# Reading an antibody interface on a carrier domain, one substitution at a time

Target, a carrier domain-containing protein from an Anaerolineae bacterium: MTEEAIYGRLRTFICQELLHRPNYPLEPETSLIAGGLIDSFSLVQIGFFVEDEFQVRIPDKDFNVENLDTLQAISHYVVKALHR

Starting binder, an antibody Fv with its VH and VL: VH: QVQLQQSDAELVKPGASVKISCKASGYDFTYAYMHWVKQKPEQGLEWIGYIFLYSGKSKYNEKFKGKATLTADKSSSTAYMQLNSLTSEDSAVYFCKMLSLDYWGQGTTLTVSS VL: DIVMTQSQKFMSTSLGNRVSVTCKASQNIKDFLAWFQQKPGQSPKTLIYSASKRASGVPDRFTGSGSGTDFTLTINNVQSEDLAEYFCQQLLNRQLTFGGGTKLEIK

Folding the sequences together gives this model.
């Protein structure tokens, strides 16, 4: 699965479910949690989604705002996990 | 605006099954994760699991595997929890919850009594 | 498994006082800690998320502090409507594990 496909699915989920704005112009480097767009509970929902859709569990040590605060960072993480 | 309305309290006998509903309204819940939580009287809360309304996929706390079955009807934005082989230990208030701030159902009291 | 412990089950105080409710995690949960208020006969309500951030509409007399394993909810200038049970919750491992709760009584 390409990074573009993973990015697209994550973007759709975040905008639809977490922002409740399907057409929100979410940029790859927009700060999600630190920028106040979503809360840390929502990061947990992203974790469930990544596990369900891509069969990737983010380890507890990597599950933090510093690593997962942007759509680009989450997508990159998933791509790397799928290729290892 | 978002409301989670749960089905009414239940009084049932040991060994029976029960199905508790949680209807979401006030928003589009296509990609919603609905969580279920158990609270016994005068005790803390226990997470049961969740269901992803879009796919119907669910994940359970290991303690509740075999006890609880989570299903959903995404066309009506309603999640269901079936509890099987009921015993007095299943007597509790059960909440549905969206994993967002302050979106809890009102709770459904289940009493299992001979 | 992550265990959340609230060592005090009951606390009693007077109007206007400051109280502190404590919560200890069995392992480092960073700041993935929330505090909830549950009034008798009601559903829980989020007070604090990310260990220290107040949820929308929560008075500033409620503050959360701590990280890692030791967390505190402080209620300043206790009001009569603060009669409730308070409990913590961790979500780091994406299992929603709750503390046992602390009931606050106003004498």

Residues are numbered sequentially along each chain. The site on the target combines two kinds of surface. One is greasy: Phe13, Phe41, Leu43, Val44, Phe48, Phe49 and Phe63. The other is acidic: Glu17, Asp39, Glu51, Asp52, Glu53 and Asp60. Arg57 is a lone positive charge among them. In the starting model, VH covers the side around Phe13, Glu17, Phe48 and Asp52, while VL covers the side around Ser40, Phe41, Phe63 and Asp60.

Every structure and every binding effect described here is a computed estimate, and only experiments could confirm it. Each trial modifies the running best, the strongest predicted design so far, which at first is the starting binder.

## Trial 1: VH position 58

The substitution is threonine in place of VH Ser58, in CDR-H2. Predicted affinity for the target after this change: improved. The threonine is kept.

Neither the old serine nor the new threonine holds a steady contact with the target, so the residue's own contacts do not explain the gain. The differences appear nearby in VH: Phe52 now packs on target Glu53, Lys57 on Asp52, and Ser100 hydrogen-bonds to Glu17.

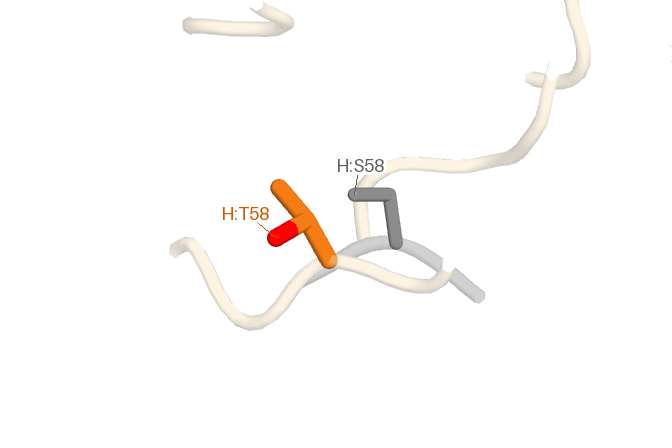
Threonine in place of VH Ser58, with the old side chain in gray and the new one in orange; the target's residues are blue in these close-ups, but none lies near enough to be drawn here. In every panel, a dashed line is a polar contact in that particular model; the text goes by what most predictions agree on, which may be fewer bonds.

## Trial 2: VH position 57 and VL position 96

Two substitutions come together: glutamate in place of VH Lys57 (CDR-H2) and phenylalanine in place of VL Leu96 (CDR-L3). The double variant is assessed for binding to the target, and it is predicted to bind far less strongly than the running best, which stands.

Lys57 hydrogen-bonds to the backbone of target Asp52 and packs against that residue; Leu96 only grazes Phe48. The variant's pose is too uncertain to read new contacts from. Glutamate puts a negative charge beside an acidic patch, which probably hurts, but the pair cannot be separated.

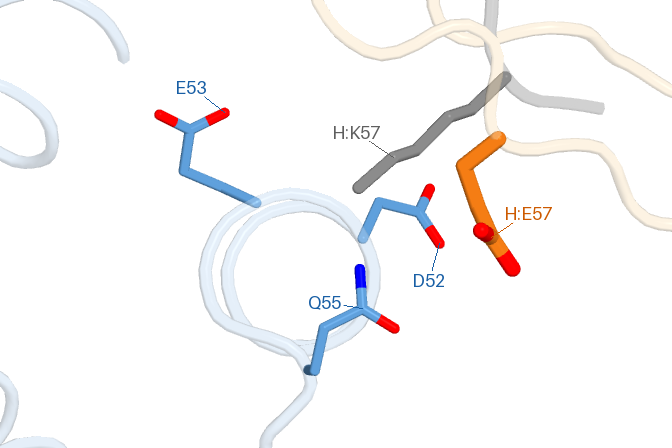
Glutamate in place of VH Lys57, near target Asp52, Glu53 and Gln55.

## Trial 3: VH positions 31 and 50

Here leucine replaces VH Tyr31 (CDR-H1) and serine replaces VH Tyr50 (CDR-H2). If we introduce both, what we should expect from the model is looser binding. Neither is carried forward.

Tyr31 lies across target Thr12, Phe13, Gln16, Glu17 and Phe49; leucine keeps only the first three. Tyr50 packs on Phe48 and hydrogen-bonds to Asp52, whereas serine holds nothing steadily. Lost aromatic surface is a likely cause, though the trial does not show which position matters more.

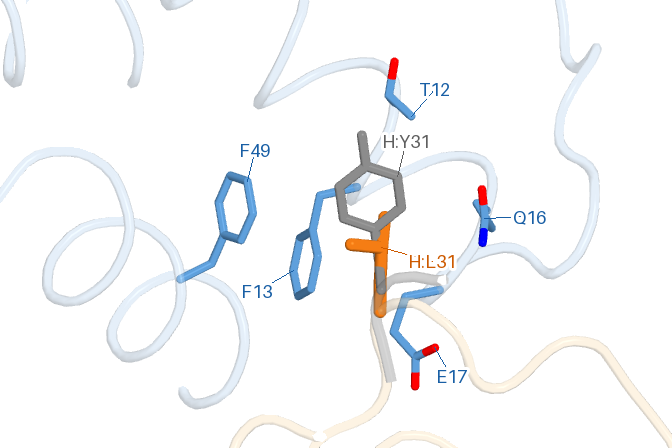
Leucine in place of VH Tyr31, near target Thr12, Phe13, Gln16, Glu17 and Phe49.

## Trial 4: VL position 49

The substitution is arginine in place of VL Tyr49, a framework residue at the edge of the site. Predicted affinity after it: improved. The arginine joins the running best.

The tyrosine packs on target Phe41. The arginine keeps that contact and adds a salt bridge with Asp39. A positive side chain facing an acidic one is a plausible reason for the gain. Elsewhere, VH Tyr27 now packs on Glu17, and VL Ser50 hydrogen-bonds to Asp39.

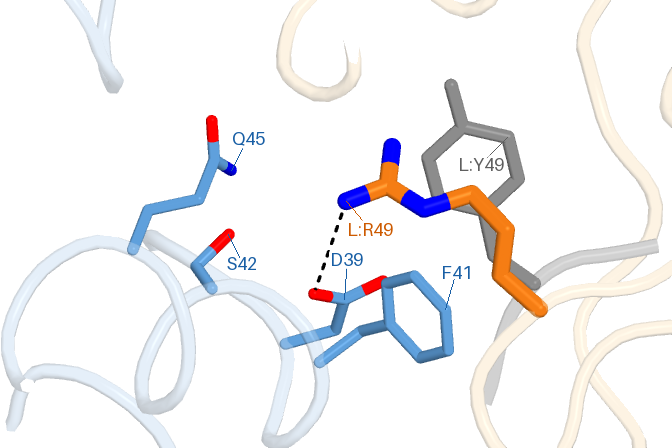
Arginine in place of VL Tyr49, near target Asp39, Phe41, Ser42 and Gln45.

## Trial 5: VH position 100 and VL position 30

Threonine replaces VH Ser100 (CDR-H3), and glycine replaces VL Lys30 (CDR-L1). Tested for binding to the target, the double variant is predicted to bind more strongly than the running best. Both substitutions are kept.

Ser100 bonds to target Glu17 and, through its own backbone, to Gln45; Thr100 hydrogen-bonds to both residues. Lys30 gives up hydrogen bonds to the backbone of Asp60 and Phe63, and Gly30 has no steady contact to replace them. The gain therefore comes despite a loss on the VL side, and how much each change contributes remains unknown.

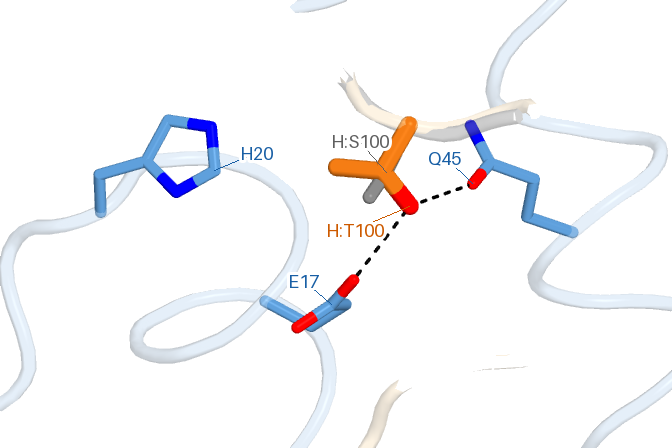
Threonine in place of VH Ser100, near target Glu17, His20 and Gln45.

## Trial 6: VH position 30 and VL position 94

Proline replaces VH Thr30 (CDR-H1), and tyrosine replaces VL Arg94 (CDR-L3). If we introduce this pair, the model leads us to expect much looser binding. The running best is unchanged.

Position 30 merely brushes the target before and after. Arg94 does far more: it forms a salt bridge with Asp60, hydrogen-bonds to the backbone of Ile58, and packs on Val44, Gly47, Phe48 and Phe63. Tyrosine retains the Ile58 bond and much of the packing but loses Val44 and the salt bridge. That missing charge pair may weigh heavily, although proline could also contribute.

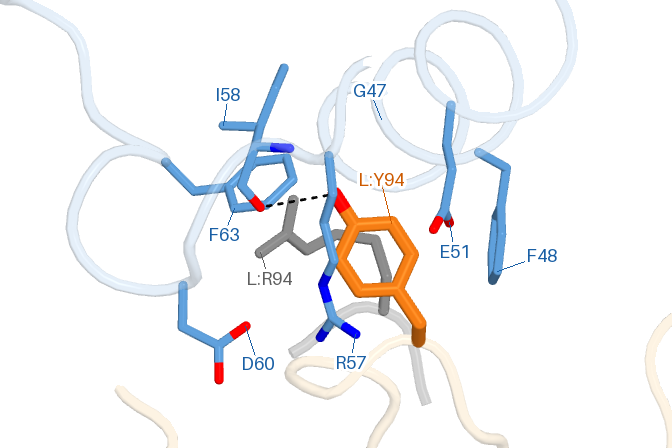
Tyrosine in place of VL Arg94, near target Gly47, Phe48, Glu51, Arg57, Ile58, Asp60 and Phe63.

## Trial 7: VH position 31

This time lysine stands in place of VH Tyr31, alone. Predicted affinity for the target: reduced. The tyrosine stays.

Tyr31 spreads over target Thr12, Phe13, Gln16, Glu17 and Phe49. Lysine packs on and hydrogen-bonds to Gln16 only. Its charge might seem suited to nearby Glu17, but no contact with that residue forms. Losing a broad aromatic face over a partly greasy surface is the likelier explanation.

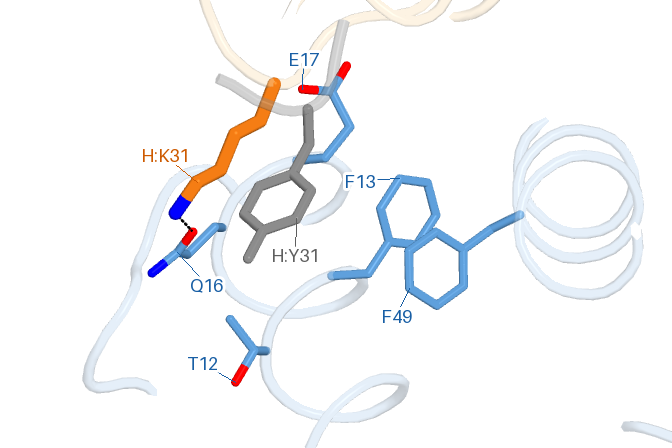
Lysine in place of VH Tyr31, near target Thr12, Phe13, Gln16, Glu17 and Phe49.

## Trial 8: VL position 32

The substitution is leucine in place of VL Phe32, in CDR-L1. Its binding to the target is what we assess, and the variant is predicted to bind far less strongly than the running best. Phe32 stays.

Phenylalanine packs on target Ser40, Val44 and Phe63. Leucine, also greasy but smaller and not aromatic, keeps the first two and loses Phe63. That lost ring-to-ring contact may account for part of the drop. VH Tyr27 also lets go of Glu17.

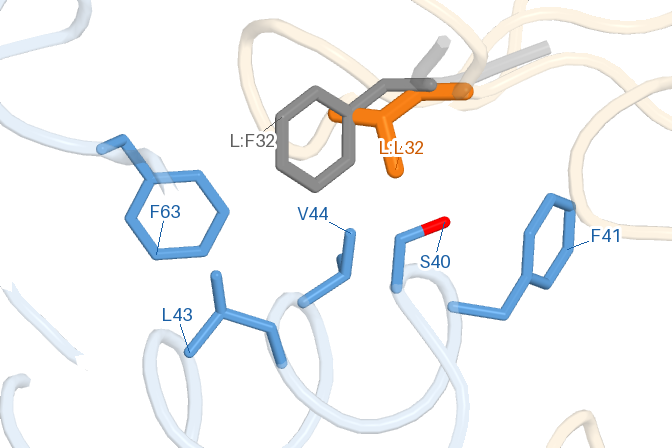
Leucine in place of VL Phe32, near target Ser40, Phe41, Leu43, Val44 and Phe63.

## Trial 9: VL position 93

If we introduce tyrosine in place of VL Asn93, in CDR-L3, what we should see, according to the model, is much looser binding. The running best keeps its asparagine.

Asn93 hydrogen-bonds to target Arg57 through its own backbone, not its side chain. In the variant that bond is gone, and the tyrosine ring packs on Asp60 instead. The new contact evidently does not compensate in the prediction, and the lost backbone bond is a reasonable suspect.

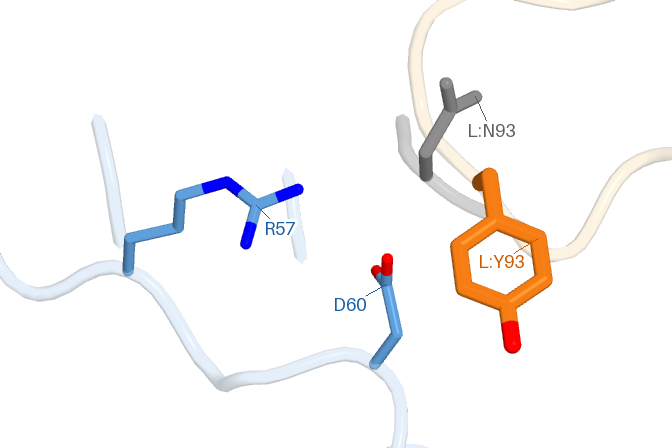
Tyrosine in place of VL Asn93, near target Arg57 and Asp60.

## Trial 10: VL position 92

The substitution is isoleucine in place of VL Leu92, in CDR-L3. Predicted affinity after it: about unchanged. With no gain to keep, the running best stands.

Leucine packs on target Asp60 and Phe63, while isoleucine only skims Phe63. Some VH contacts shift too: Tyr27 gains a hydrogen bond to the backbone of Glu17, while Asp28 loses its bond to Gln16. The prediction seems to depend little on Leu92's packing.

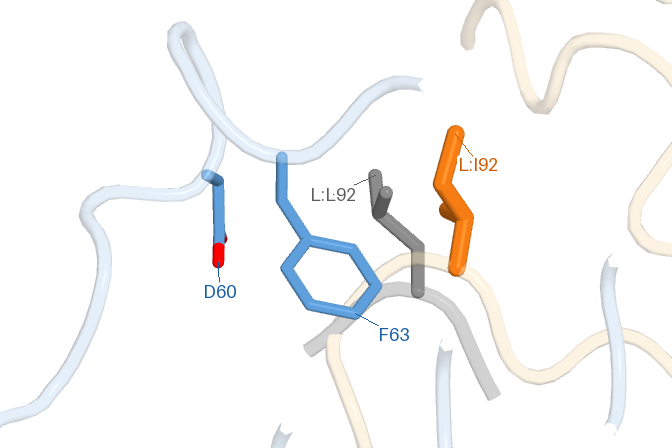
Isoleucine in place of VL Leu92, near target Asp60 and Phe63.

## Trial 11: VL positions 91 and 94

Isoleucine replaces VL Leu91, and tryptophan replaces VL Arg94, both in CDR-L3. The pair is assessed for binding to the target and is predicted to bind far less strongly than the running best, so neither is adopted.

Position 91 packs on target Phe41 and Val44 with either side chain. At position 94, tryptophan still covers Gly47, Phe48 and Phe63 and adds Arg57, but the salt bridge with Asp60 and the hydrogen bond to the backbone of Ile58 disappear. The contacts point towards the lost arginine, without proving it.

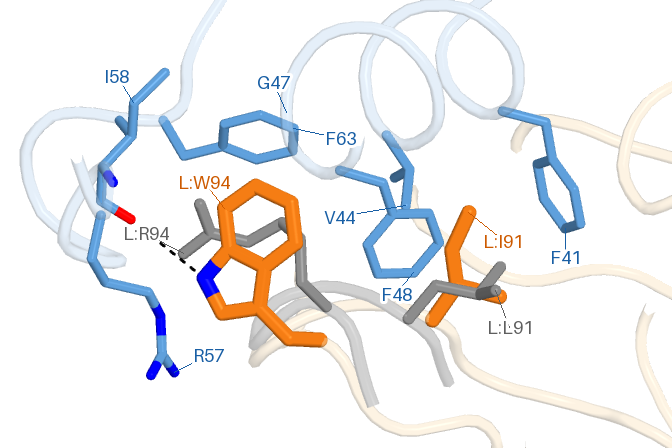
Tryptophan in place of VL Arg94 and isoleucine in place of VL Leu91, near target Phe41, Val44, Gly47, Phe48, Arg57, Ile58 and Phe63.

## Trial 12: VL position 32 again

If we introduce tyrosine in place of VL Phe32, the model's answer is much looser binding. Phenylalanine remains.

On contacts alone this is surprising. Tyrosine still packs on target Ser40, Val44 and Phe63, and it adds a hydrogen bond to the backbone of Phe63. Losses elsewhere are modest: VH Thr100 no longer bonds to Glu17, and VL Leu92 leaves Phe63. The contacts do not account for so large a drop; the added polar group in a mostly greasy spot may be a cost.

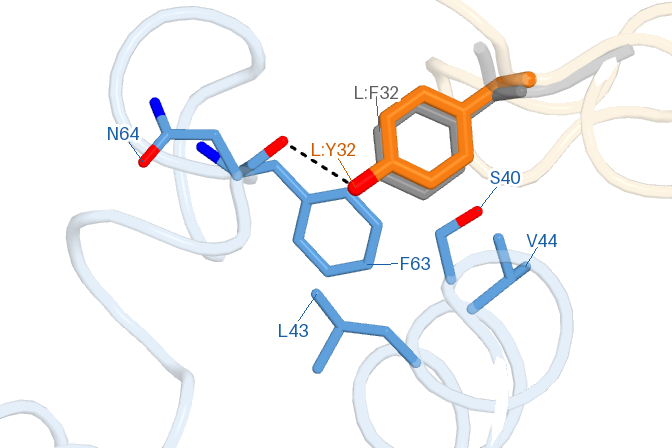
Tyrosine in place of VL Phe32, near target Ser40, Leu43, Val44, Phe63 and Asn64.

## Trial 13: VL position 93 again

Now glycine stands in place of VL Asn93. Predicted affinity for the target: greatly reduced. Asparagine stays.

Glycine only grazes target Arg57 and Asp60, and the backbone hydrogen bond to Arg57 is lost, just as it is with tyrosine. One replacement is large and the other tiny, so size alone cannot explain both results; the missing bond can. VH Thr100 also loses its bonds to Glu17 and Gln45.

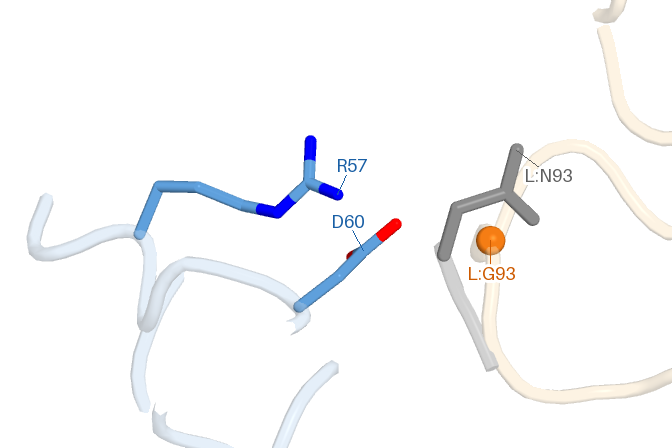
Glycine in place of VL Asn93, near target Arg57 and Asp60.

## Trial 14: VL position 91 again

The substitution is aspartate in place of VL Leu91. Assessed for binding to the target, this variant is predicted to bind far less strongly than the running best, which keeps its leucine.

Leu91 packs on target Phe41 and Val44, two greasy residues. The model settles on no reliable placement for the variant, so its contacts cannot be described. A charged side chain is a poor match for such surroundings, which is the likely reason.

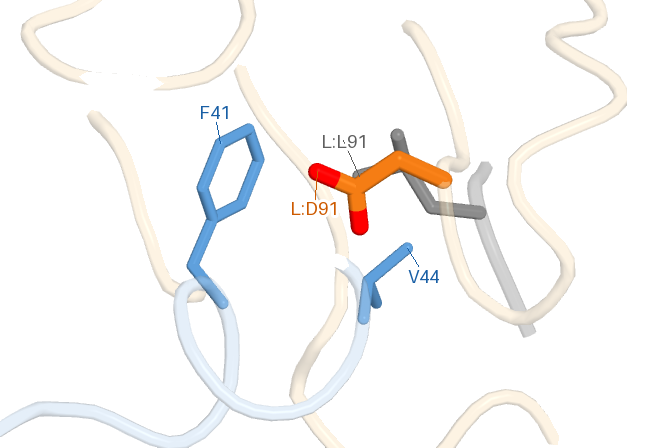
Aspartate in place of VL Leu91, with the variant laid onto the earlier design's pose, near target Phe41 and Val44.

## Trial 15: VL positions 32 and 93 together

Valine replaces VL Phe32, and tyrosine replaces VL Asn93. If we introduce both, looser binding is what the model predicts. The running best is unchanged.

Valine gives up target Ser40, Val44 and Phe63 and packs on Phe41 instead. Tyr93 hardly meets Phe48, and the backbone bond to Arg57 is again absent. Valine's smaller greasy surface may contribute, but its own effect is not isolated. The predicted loss is milder than for tyrosine at position 93 alone, and the contacts do not say why.

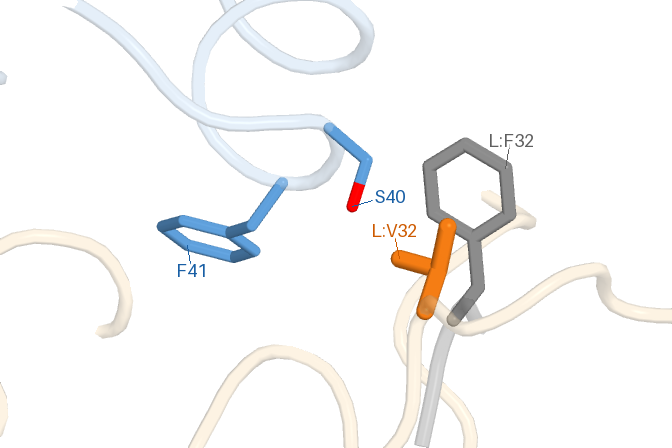
Valine in place of VL Phe32, with the old binder laid onto the new pose, near target Ser40 and Phe41.

## Trial 16: VH position 52

The substitution is serine in place of VH Phe52, in CDR-H2. Predicted affinity after it: reduced. Phenylalanine is retained.

Phe52 packs on target Phe49 and Glu53; serine only touches the edge of Asp52. A small polar side chain cannot replace that aromatic surface, which probably explains the loss. VH Ser55 and Asp52 form a new hydrogen bond, but VH Tyr27 loses its contacts with Glu17.

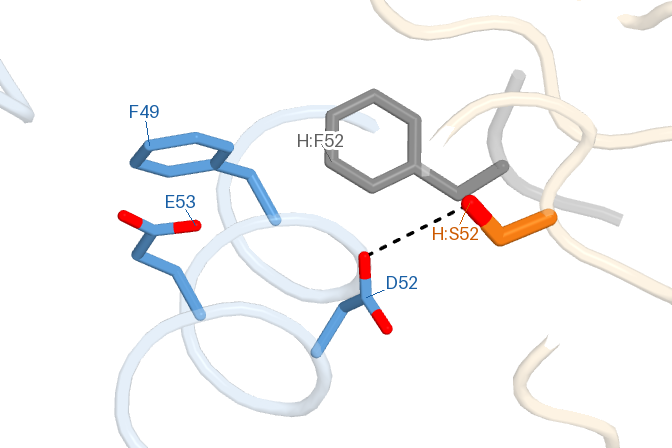
Serine in place of VH Phe52, near target Phe49, Asp52 and Glu53.

## Trial 17: VL position 49 again

Tyrosine now stands in place of VL Arg49, restoring the starting residue within the improved binder. Its binding to the target is predicted to be weaker than that of the running best, so arginine stays.

Tyrosine packs on target Asp39 and Phe41 but cannot form the salt bridge with Asp39. This agrees with the earlier change in the opposite direction: a positive charge seems to suit this spot. VH Thr100 also loses its bonds to Glu17 and Gln45.

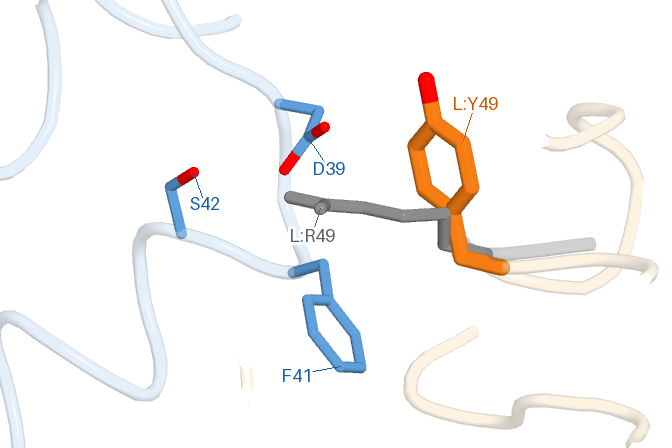
Tyrosine in place of VL Arg49, near target Asp39, Phe41 and Ser42.

## Trial 18: VH position 28

If we introduce asparagine in place of VH Asp28, in CDR-H1, the model suggests roughly steady binding. The running best stands.

Asp28 hydrogen-bonds to target Gln16; asparagine merely brushes Gln16 and Glu17. VH Thr100 also drops its bond to Glu17. Since the predicted affinity hardly moves, the Gln16 bond appears to contribute little.

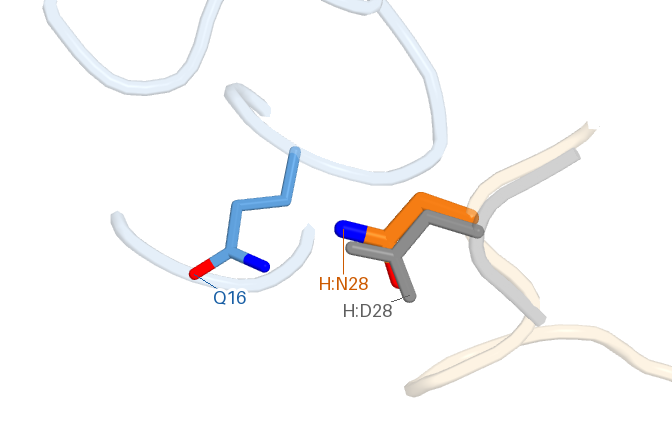
Asparagine in place of VH Asp28, near target Gln16.

## The overall best

The best design is the running best established in trial 5. It carries threonine in place of VH Ser58, threonine in place of VH Ser100, arginine in place of VL Tyr49 and glycine in place of VL Lys30. It is predicted to bind far more strongly than the starting binder.

Overall best binder, VH and VL: VH: QVQLQQSDAELVKPGASVKISCKASGYDFTYAYMHWVKQKPEQGLEWIGYIFLYSGKTKYNEKFKGKATLTADKSSSTAYMQLNSLTSEDSAVYFCKMLTLDYWGQGTTLTVSS VL: DIVMTQSQKFMSTSLGNRVSVTCKASQNIGDFLAWFQQKPGQSPKTLIRSASKRASGVPDRFTGSGSGTDFTLTINNVQSEDLAEYFCQQLLNRQLTFGGGTKLEIK

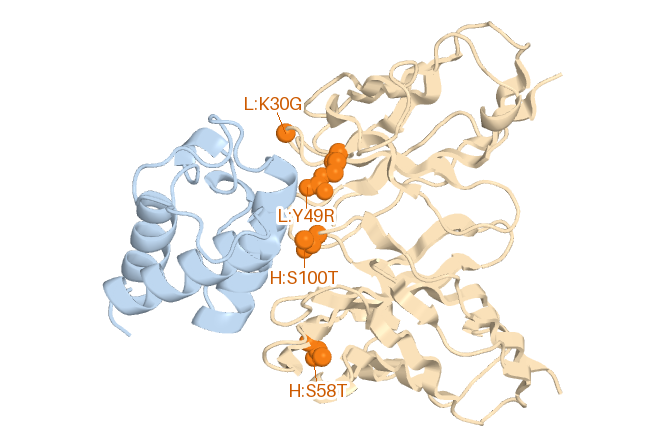
The whole final complex, with the target in pale blue, the binder in pale orange, and the side chains that differ from the start as orange spheres.

## What this target wants from a binder

The predictions favor a binder that matches both faces of the site. Against the greasy surface, VL position 32 calls for phenylalanine: leucine and tyrosine each cost a great deal, and valine fares poorly in a pair. VL position 91 needs a greasy side chain, and aspartate should be avoided; isoleucine remains unresolved because it was tried only alongside a change at position 94. In VH, aromatic residues at positions 31 and 52 are worth keeping. Tyr50 probably is too, though it was tested only in a pair.

Against the acidic surface, positive charge helps. Arginine at VL position 49, facing target Asp39, is favored over tyrosine in both directions of the swap. VL Arg94, facing Asp60, looks important, since both aromatic replacements fare far worse, but each came with a second change. The same caution applies to VH Lys57 beside Asp52, where a negative charge is best avoided.

VL Asn93 is worth preserving for its backbone bond to Arg57, which neither tyrosine nor glycine maintains. VL position 92 and VH position 28 look more forgiving, at least for the single change tried at each. Threonine at VH position 58 is favored for reasons the contacts leave open, and threonine at VH position 100 is favored only together with glycine at VL position 30.